The site on this target, a ricin B lectin domain-containing protein from Polyporales, mixes several kinds of chemistry. Aromatic and aliphatic side chains lie among glycines, polar groups and charges of both signs, spread over strands and loops. A binder has to cover the nonpolar surface while giving the polar groups either a partner or access to water.

Target sequence: MASGFIDNGIYFIQNIGTGTVADLANGSSDNGTKVQGYSKRELNDPSASAQLWIITRVEHDEYTIRNANSCKYMDIKGGTTVDSTPVVACQGTGHRNQRWAIKRNDKKTAYVQCGEWQYVLLFVDSSETSNRHVCIDASYLDYGWGTENGTPMQIWAGIGPSTVHPLQLWHVVRA

The starting design is a 76-residue helical minibinder: SEYEKLQKQRVDIVKKLAKILKSKDYSDKTKKEAKKLMEELADLMAAIDPDTEIDEKQVKKLQKAMDKSRKFLKSQ

A model of the two together, with the target as the first chain:
Amino acid sequence: MASGFIDNGIYFIQNIGTGTVADLANGSSDNGTKVQGYSKRELNDPSASAQLWIITRVEHDEYTIRNANSCKYMDIKGGTTVDSTPVVACQGTGHRNQRWAIKRNDKKTAYVQCGEWQYVLLFVDSSETSNRHVCIDASYLDYGWGTENGTPMQIWAGIGPSTVHPLQLWHVVRA
Amino acid sequence: SEYEKLQKQRVDIVKKLAKILKSKDYSDKTKKEAKKLMEELADLMAAIDPDTEIDEKQVKKLQKAMDKSRKFLKSQ
């Protein structure tokens, strides 16, 4: 029986490598607002809702991810799957650029992949990533970890759901 | 929770280690050690089951790895 589906609910989406979480910049409800990495807030923090994401299963292993503060959806900016493409929050469109495959790796971590392309969520330090090859050369040996608050969330070509690369793995932590 | 406080401390340590990697002021040997420490902390986080409550064994392992990283940072 398939296990490892994410129950519908409200979660922090926390990066294994950096330890920062997906955060809606300034909690803004504007379409196109940057999703960024930020230090995790306590639930009693007034700004915590910017870091809370409503994850809803829409079919098999595909989900929508909506910010609890703005009700806007995680979205691939421009709908184009290329390395370093920003992830933003936008009104719901029903398009595949707002659909995410969340694959639980060994029941503890999650690999968050967009659409039919093998692109995944990352926090990258752009100061060390001038050479933009397919993600297999973007191991954390080859580029900097995007640990700073405000690091844009981006998609990059992923290694695959069996990866041990900590920047491509997440904990989906129920709030 | 105590676990959440420890994870907040881990993030602070990882950010300091990452600054060493970005800096021109440190040797390649020092940067290699910083990266190894970051990897150790990430491995411990990956082993935590996000669906369960605090595991004391995992807390102790995380504390030990963080102390190792703190000692390294202090020596720089």

All structures and effects described here are a model's predictions, plausible but untested by experiment. Each round mutates the incumbent, the best design up to that point.

Round 1, E39Y+P50V, is predicted to improve binding, and both mutations are carried forward. On binder helix 2, Glu39 only grazes target Leu141, whereas Tyr39 lies against target Trp145 and Pro166. In the following loop, Val50 keeps Pro50's contact with target His171 but loses Val173, and helix 1 gives up contacts with target Thr147, Glu148 and Asn149. The new ring packing plausibly outweighs these losses, though neither mutation is tested alone.

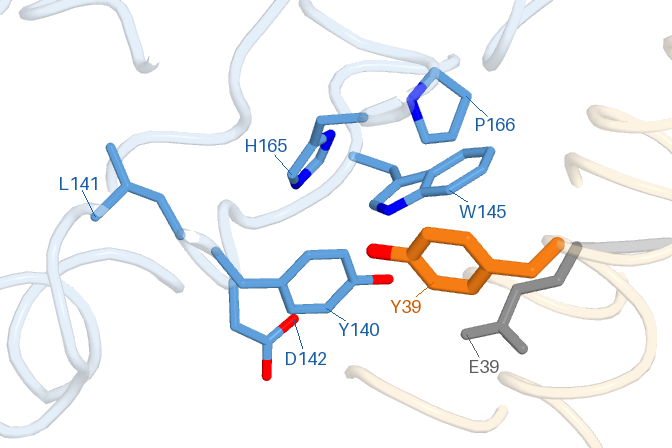
E39Y near target Leu141, Trp145 and Pro166, with the old side chain gray, the new one orange and target residues blue. These views use one predicted model apiece and draw its polar contacts as dashes; the text follows the consensus of the predictions, so the two can differ.

In round 2, D49L is predicted to bind far worse. The binder's loop aspartate sits at the fringe of target Lys107 and Lys108, while leucine merely brushes His171. Binder Met45 and Ile48 lose their backbone hydrogen bonds to that histidine and Val50 loses its packing there. Gains by binder Ala42 and Ala46 do not compensate, suggesting that Asp49 helps position the loop.

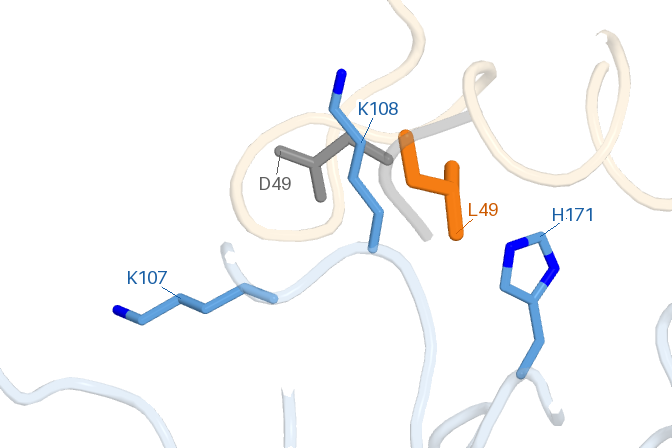
D49L beside target Lys107, Lys108 and His171.

A42Y, in round 3, comes out far behind in the prediction. Ala42 on binder helix 2 rests against target Pro166, and the variant cannot be placed reliably on the target. A space that suits a methyl group probably has no room for a phenol ring.

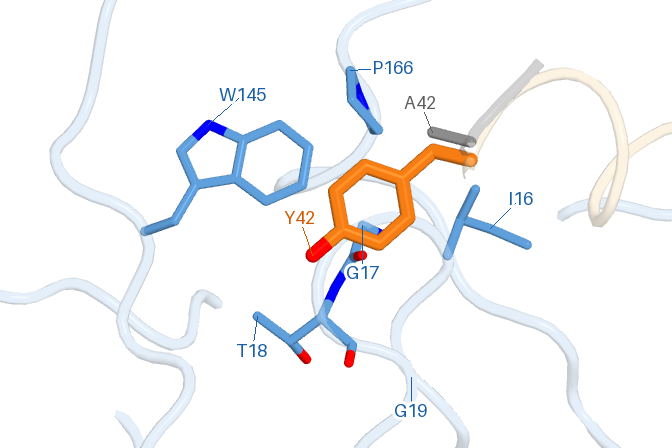
A42Y overlaid on the earlier design's pose, near target Ile16, Trp145 and Pro166.

Round 4 tries K15D+Y39F, which is predicted to be severely damaging. In the incumbent, Lys15 of helix 1 lies along target Thr147, and Tyr39 meets target Trp145 and Pro166. The variant has no dependable binding geometry. Shortening and reversing the charged side chain, removing the tyrosine hydroxyl, or both could be responsible.

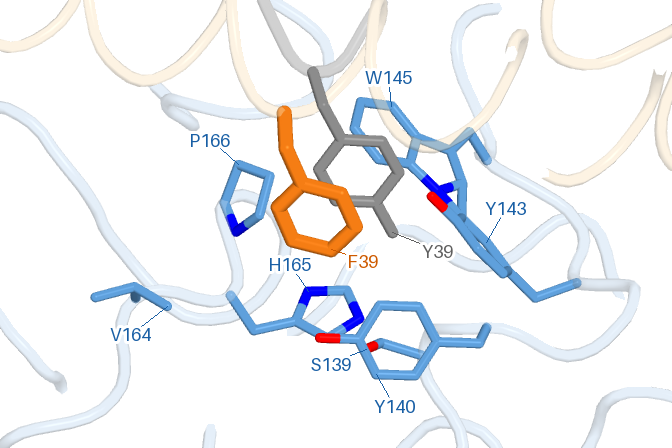
Y39F with target Tyr140, Trp145, His165 and Pro166.

With R10A+V11I, round 5 is expected to give a much weaker binder. On binder helix 1, Arg10 hydrogen-bonds to the backbone of target Ile16 and Gly17, and Val11 covers target Gly19. No convincing complex emerges after the change. Alanine cannot make those side-chain bonds, and isoleucine may crowd the glycine, but their effects are not separated.

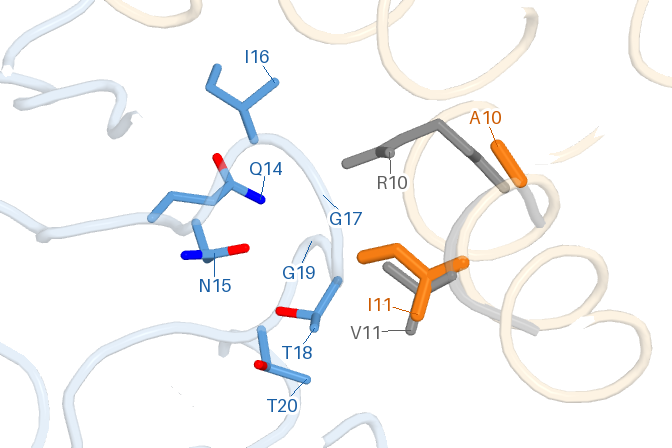
R10A+V11I overlaid on the earlier design's pose, by target Ile16, Gly17 and Gly19.

Round 6, K15E, is predicted to impair binding. Lysine's contact with target Thr147 disappears, and glutamate finds no lasting partner. Binder Tyr3 gains packing with target Val173, but binder Met45 loses its backbone bond to target His171. Lysine's long stem and terminal amine seem to suit this polar loop better than a carboxylate does.

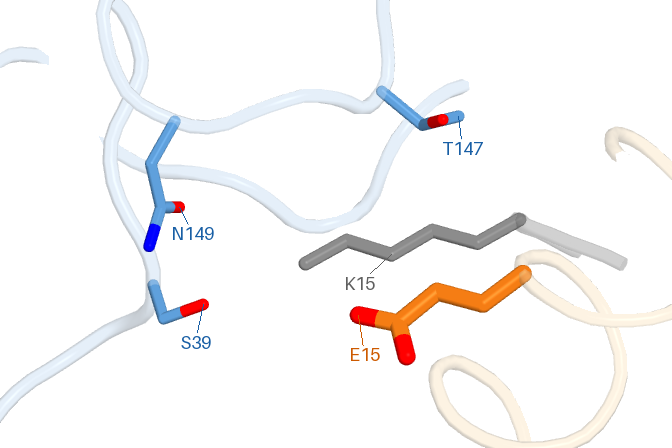
K15E near target Ser39, Thr147 and Asn149.

In round 7, D51W falls far behind in the prediction. Asp51 in the binder loop forms a salt bridge with target Arg104, and with tryptophan there the binder's placement becomes uncertain. Losing the charge pair is a likely cause, although the indole's bulk may contribute.

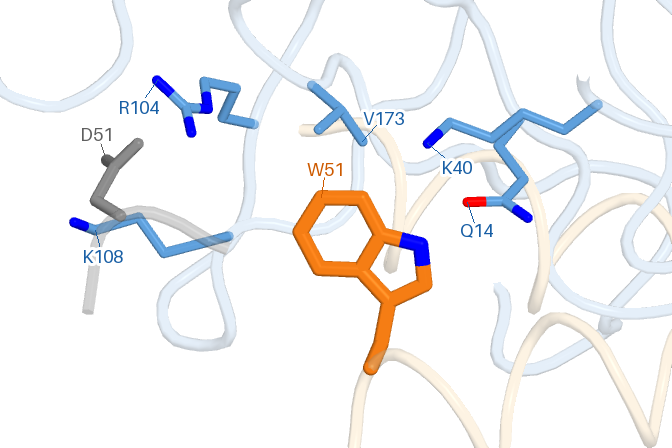
D51W overlaid on the earlier design's pose, near target Arg104, Lys108 and Val173.

A46V, in round 8, is predicted to be tolerated, with no clear change. Ala46 on binder helix 2 skims target Ile16, Thr109 and His171, while valine settles against Thr109. Binder Met45 and Ile48 also gain packing, with target Ile16 and His171 respectively. These extra contacts bring no evident benefit, so the incumbent keeps alanine.

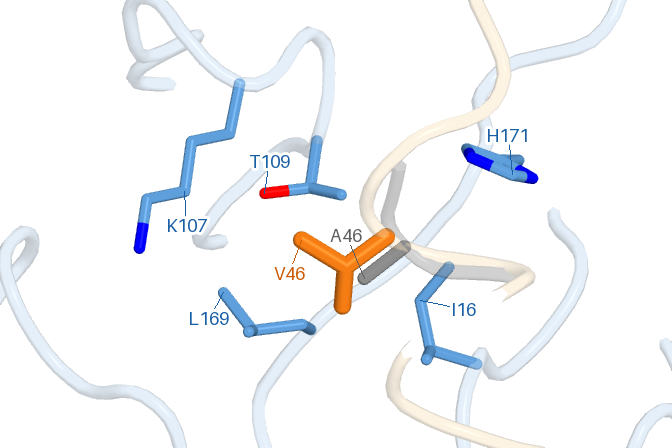
A46V among target Ile16, Thr109 and His171.

Round 9 combines L21P+D49E and is predicted to bind much worse. Binder Leu21 has no regular target contact, while Pro21 touches target Gly144. Glu49 meets target Cys114 and the Gly115 backbone, rather than the lysines near Asp49. The binder loses backbone bonds to target His171, and its Lys35 loses a salt bridge with target Asp142. Proline may distort helix 1, or glutamate may displace the loop.

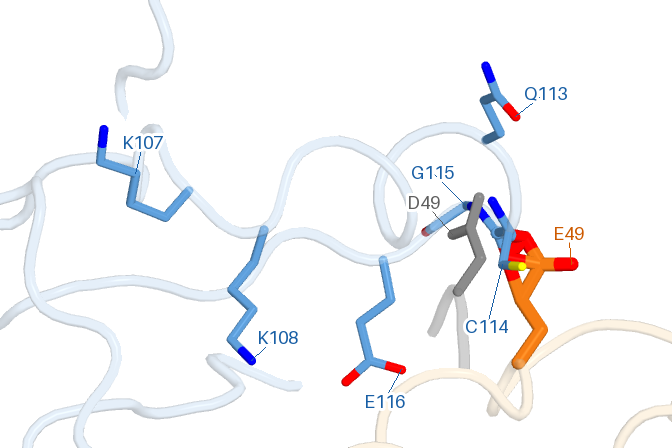
D49E with target Lys107, Lys108, Cys114 and Gly115.

Round 10, A18E+M38D, is predicted to impair binding greatly. Ala18 on binder helix 1 just reaches target Thr147, and Met38 on helix 2 leans on target Trp145. The variant finds no well-defined position. A carboxylate is costly to strip of water and is probably a poor substitute against the indole, though Glu18 may share the blame.

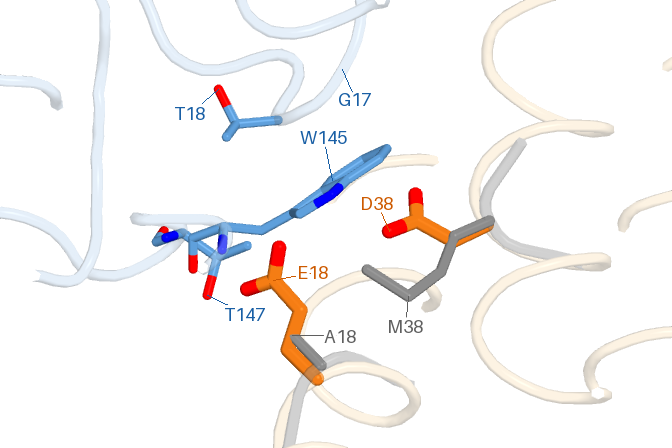
A18E+M38D overlaid on the earlier design's pose, by target Trp145 and Thr147.

In round 11, A46W is expected to make a far weaker binder. Alanine's light contacts with target Ile16, Thr109 and His171 give way to a complex too uncertain to interpret. Since valine is tolerated here, the position appears to accept modest growth but nothing as large as an indole.

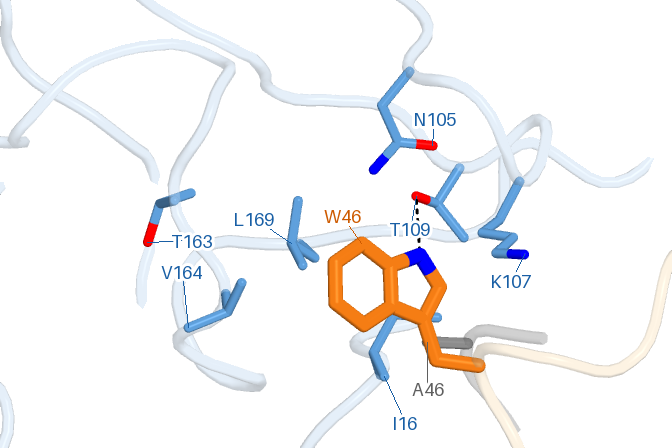
A46W near target Ile16, Thr109 and Leu169.

M38V, in round 12, is predicted to be highly damaging. Binder Met38 reaches target Trp145, whereas the valine variant has no reliable fit. Being nonpolar is apparently not enough: valine is shorter, branched near the backbone and less suited to a helix. A need for methionine's reach would also fit the aspartate result.

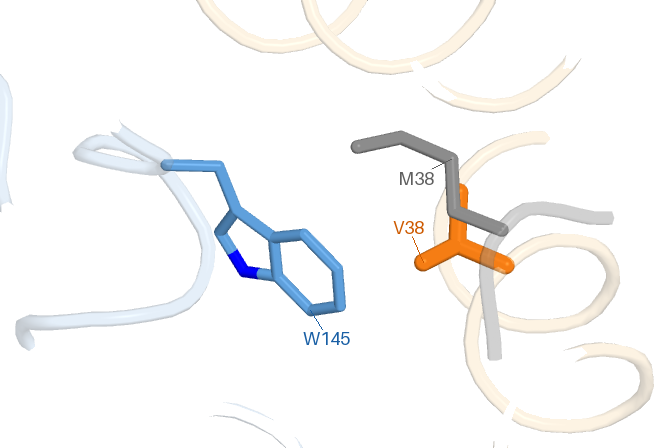
M38V beside target Trp145.

Round 13 tests V14F, which is predicted to bind far worse. Val14 on binder helix 1 also presses against target Trp145, and phenylalanine leaves the docking unresolved. Aromatic rings often pair well, but this one probably overfills the space between helix and indole.

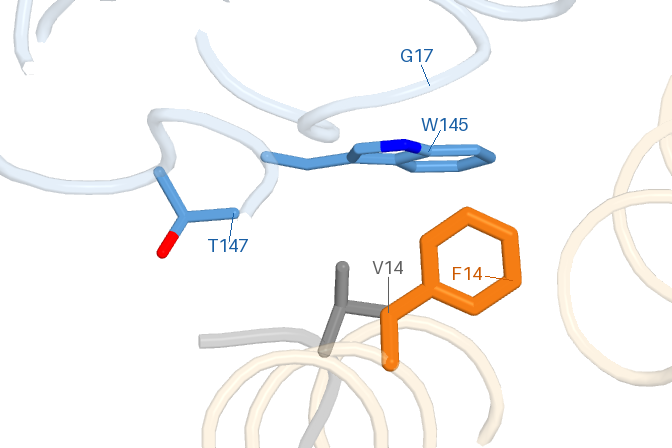
V14F with target Gly17, Trp145 and Thr147.

In round 14, Q7L comes out a long way behind in the prediction. Gln7 on binder helix 1 has only a glancing contact with target Gln14, and leucine holds none. Binder Glu4 loses its salt bridge with target Lys40, while binder Lys22 gains a hydrogen bond to the target's Trp145 backbone. The helix may shift, but the contacts do not explain so large a loss.

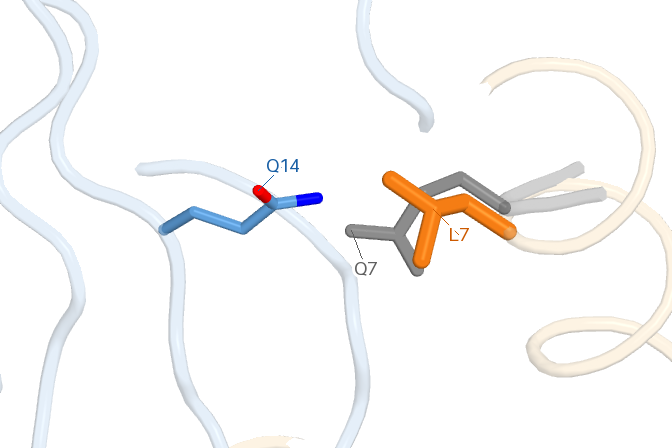
Q7L beside target Gln14.

Round 15, A47Q+D49R, is expected to yield a weaker binder. Ala47 on binder helix 2 has no consistent contact, and glutamine scarcely reaches target Lys107. Arg49 lies against target Lys108, bringing positive charges together. Binder Asp43 gains a salt bridge with target Lys107, and Val50 reaches target Val173, but backbone bonds to target His171 and the bridge to target Arg104 vanish. Repulsion may rearrange the loop, though neither mutation is isolated.

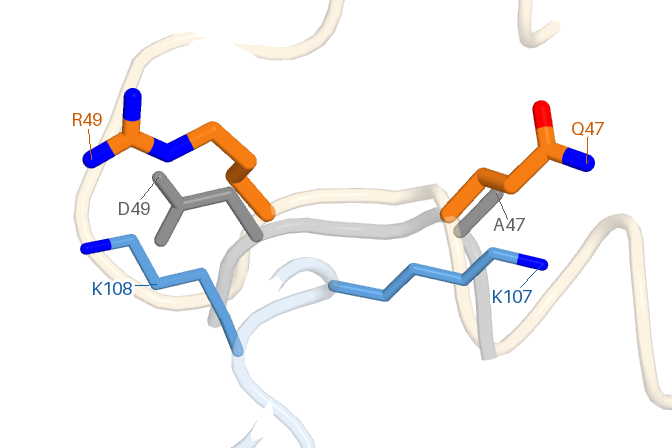
A47Q+D49R near target Lys107 and Lys108.

K15L, in round 16, is predicted to impair binding severely. Binder Lys15 runs alongside target Thr147, and the leucine variant has no trustworthy placement. Together with the acidic replacements, this suggests that lysine's length and amine matter, and that hydrocarbon alone cannot stand in for them.

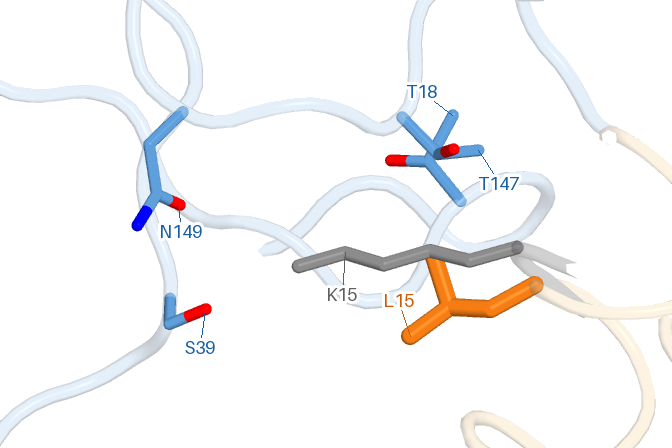
K15L with target Ser39, Thr147 and Asn149.

Round 17, E4W, is predicted to be strongly advantageous and becomes the incumbent. Glu4 on binder helix 1 pairs with target Lys40 but also lies near the like-charged Glu42. Tryptophan instead spreads across target Phe12, Gln14, Val21, Lys40 and Val173. Binder Tyr3 and Val50 gain contact with that Val173, and binder Lys15 bonds to the target's Thr147 backbone, while the bridge to target Asp142 is lost. Covering nonpolar surface and relieving repulsion probably both help.

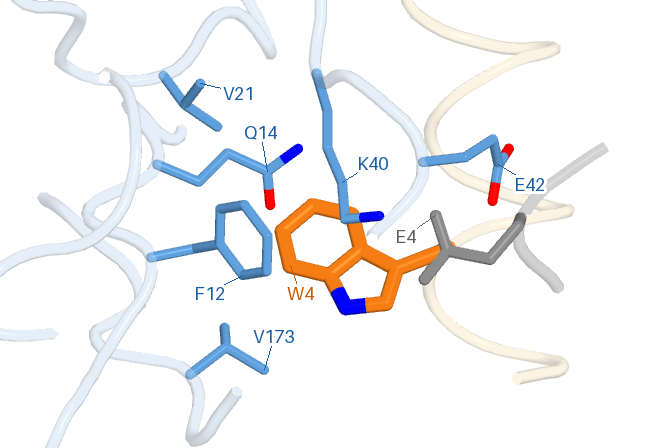
E4W among target Phe12, Gln14, Val21, Lys40, Glu42 and Val173.

In round 18, V50A is predicted to bind much worse. Val50 in the binder loop covers target His171 and Val173, and the alanine variant cannot be positioned with any certainty. Proline and valine both reach this strand, so a lone methyl group is probably too small.

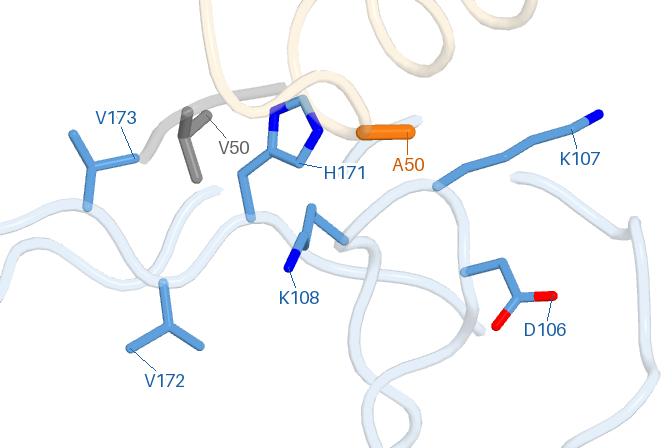
V50A overlaid on the earlier design's pose, by target His171, Val172 and Val173.

The best design overall carries E4W+E39Y+P50V and is predicted to bind far better than the start, with a confidently modelled interface.

Final sequence: SEYWKLQKQRVDIVKKLAKILKSKDYSDKTKKEAKKLMYELADLMAAIDVDTEIDEKQVKKLQKAMDKSRKFLKSQ

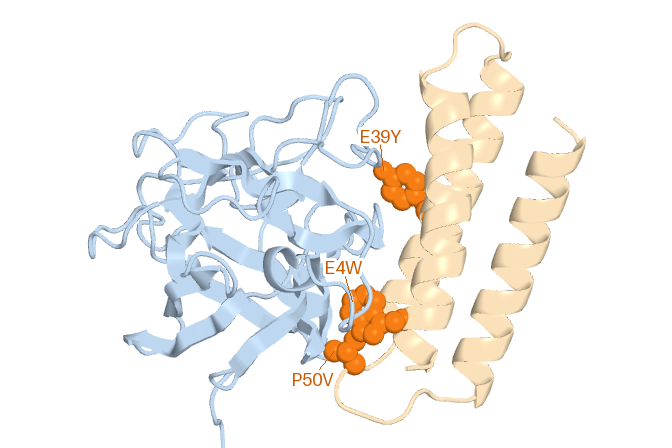
The final complex, with the target pale blue, the binder pale orange and the side chains from E4W+E39Y+P50V as orange spheres.

The predictions favor a binder that covers two largely nonpolar regions of this target. On the strands, they favor a large aromatic at binder position 4 over target Phe12, Val21 and Val173, with binder Tyr3 and a valine-sized residue at 50 against target His171 and Val173. Around target Trp145 and Pro166, they favor closely matched shapes on the binder: compact Val14, long and flexible Met38, aromatic Tyr39 and small Ala42.

The favored polar contacts run from binder Arg10 to the target's Ile16 and Gly17 backbone, from Lys15 to target Thr147 and Asn149, from the Ile48 backbone to target His171, and from Asp51 to target Arg104. The cases for Arg10 and Tyr39 rest on contacts and paired mutations only. Binder Gln7 and Asp49 look worth keeping despite their modest contacts.

The predictions disfavor aromatic bulk at binder positions 14, 42, 46 and 51, shorter side chains at 38 and 50, and an acid or leucine at 15. Where a large ring accompanies a predicted gain, it replaces a glutamate near nonpolar target surface, while rings in place of small residues already against the target are predicted to be damaging.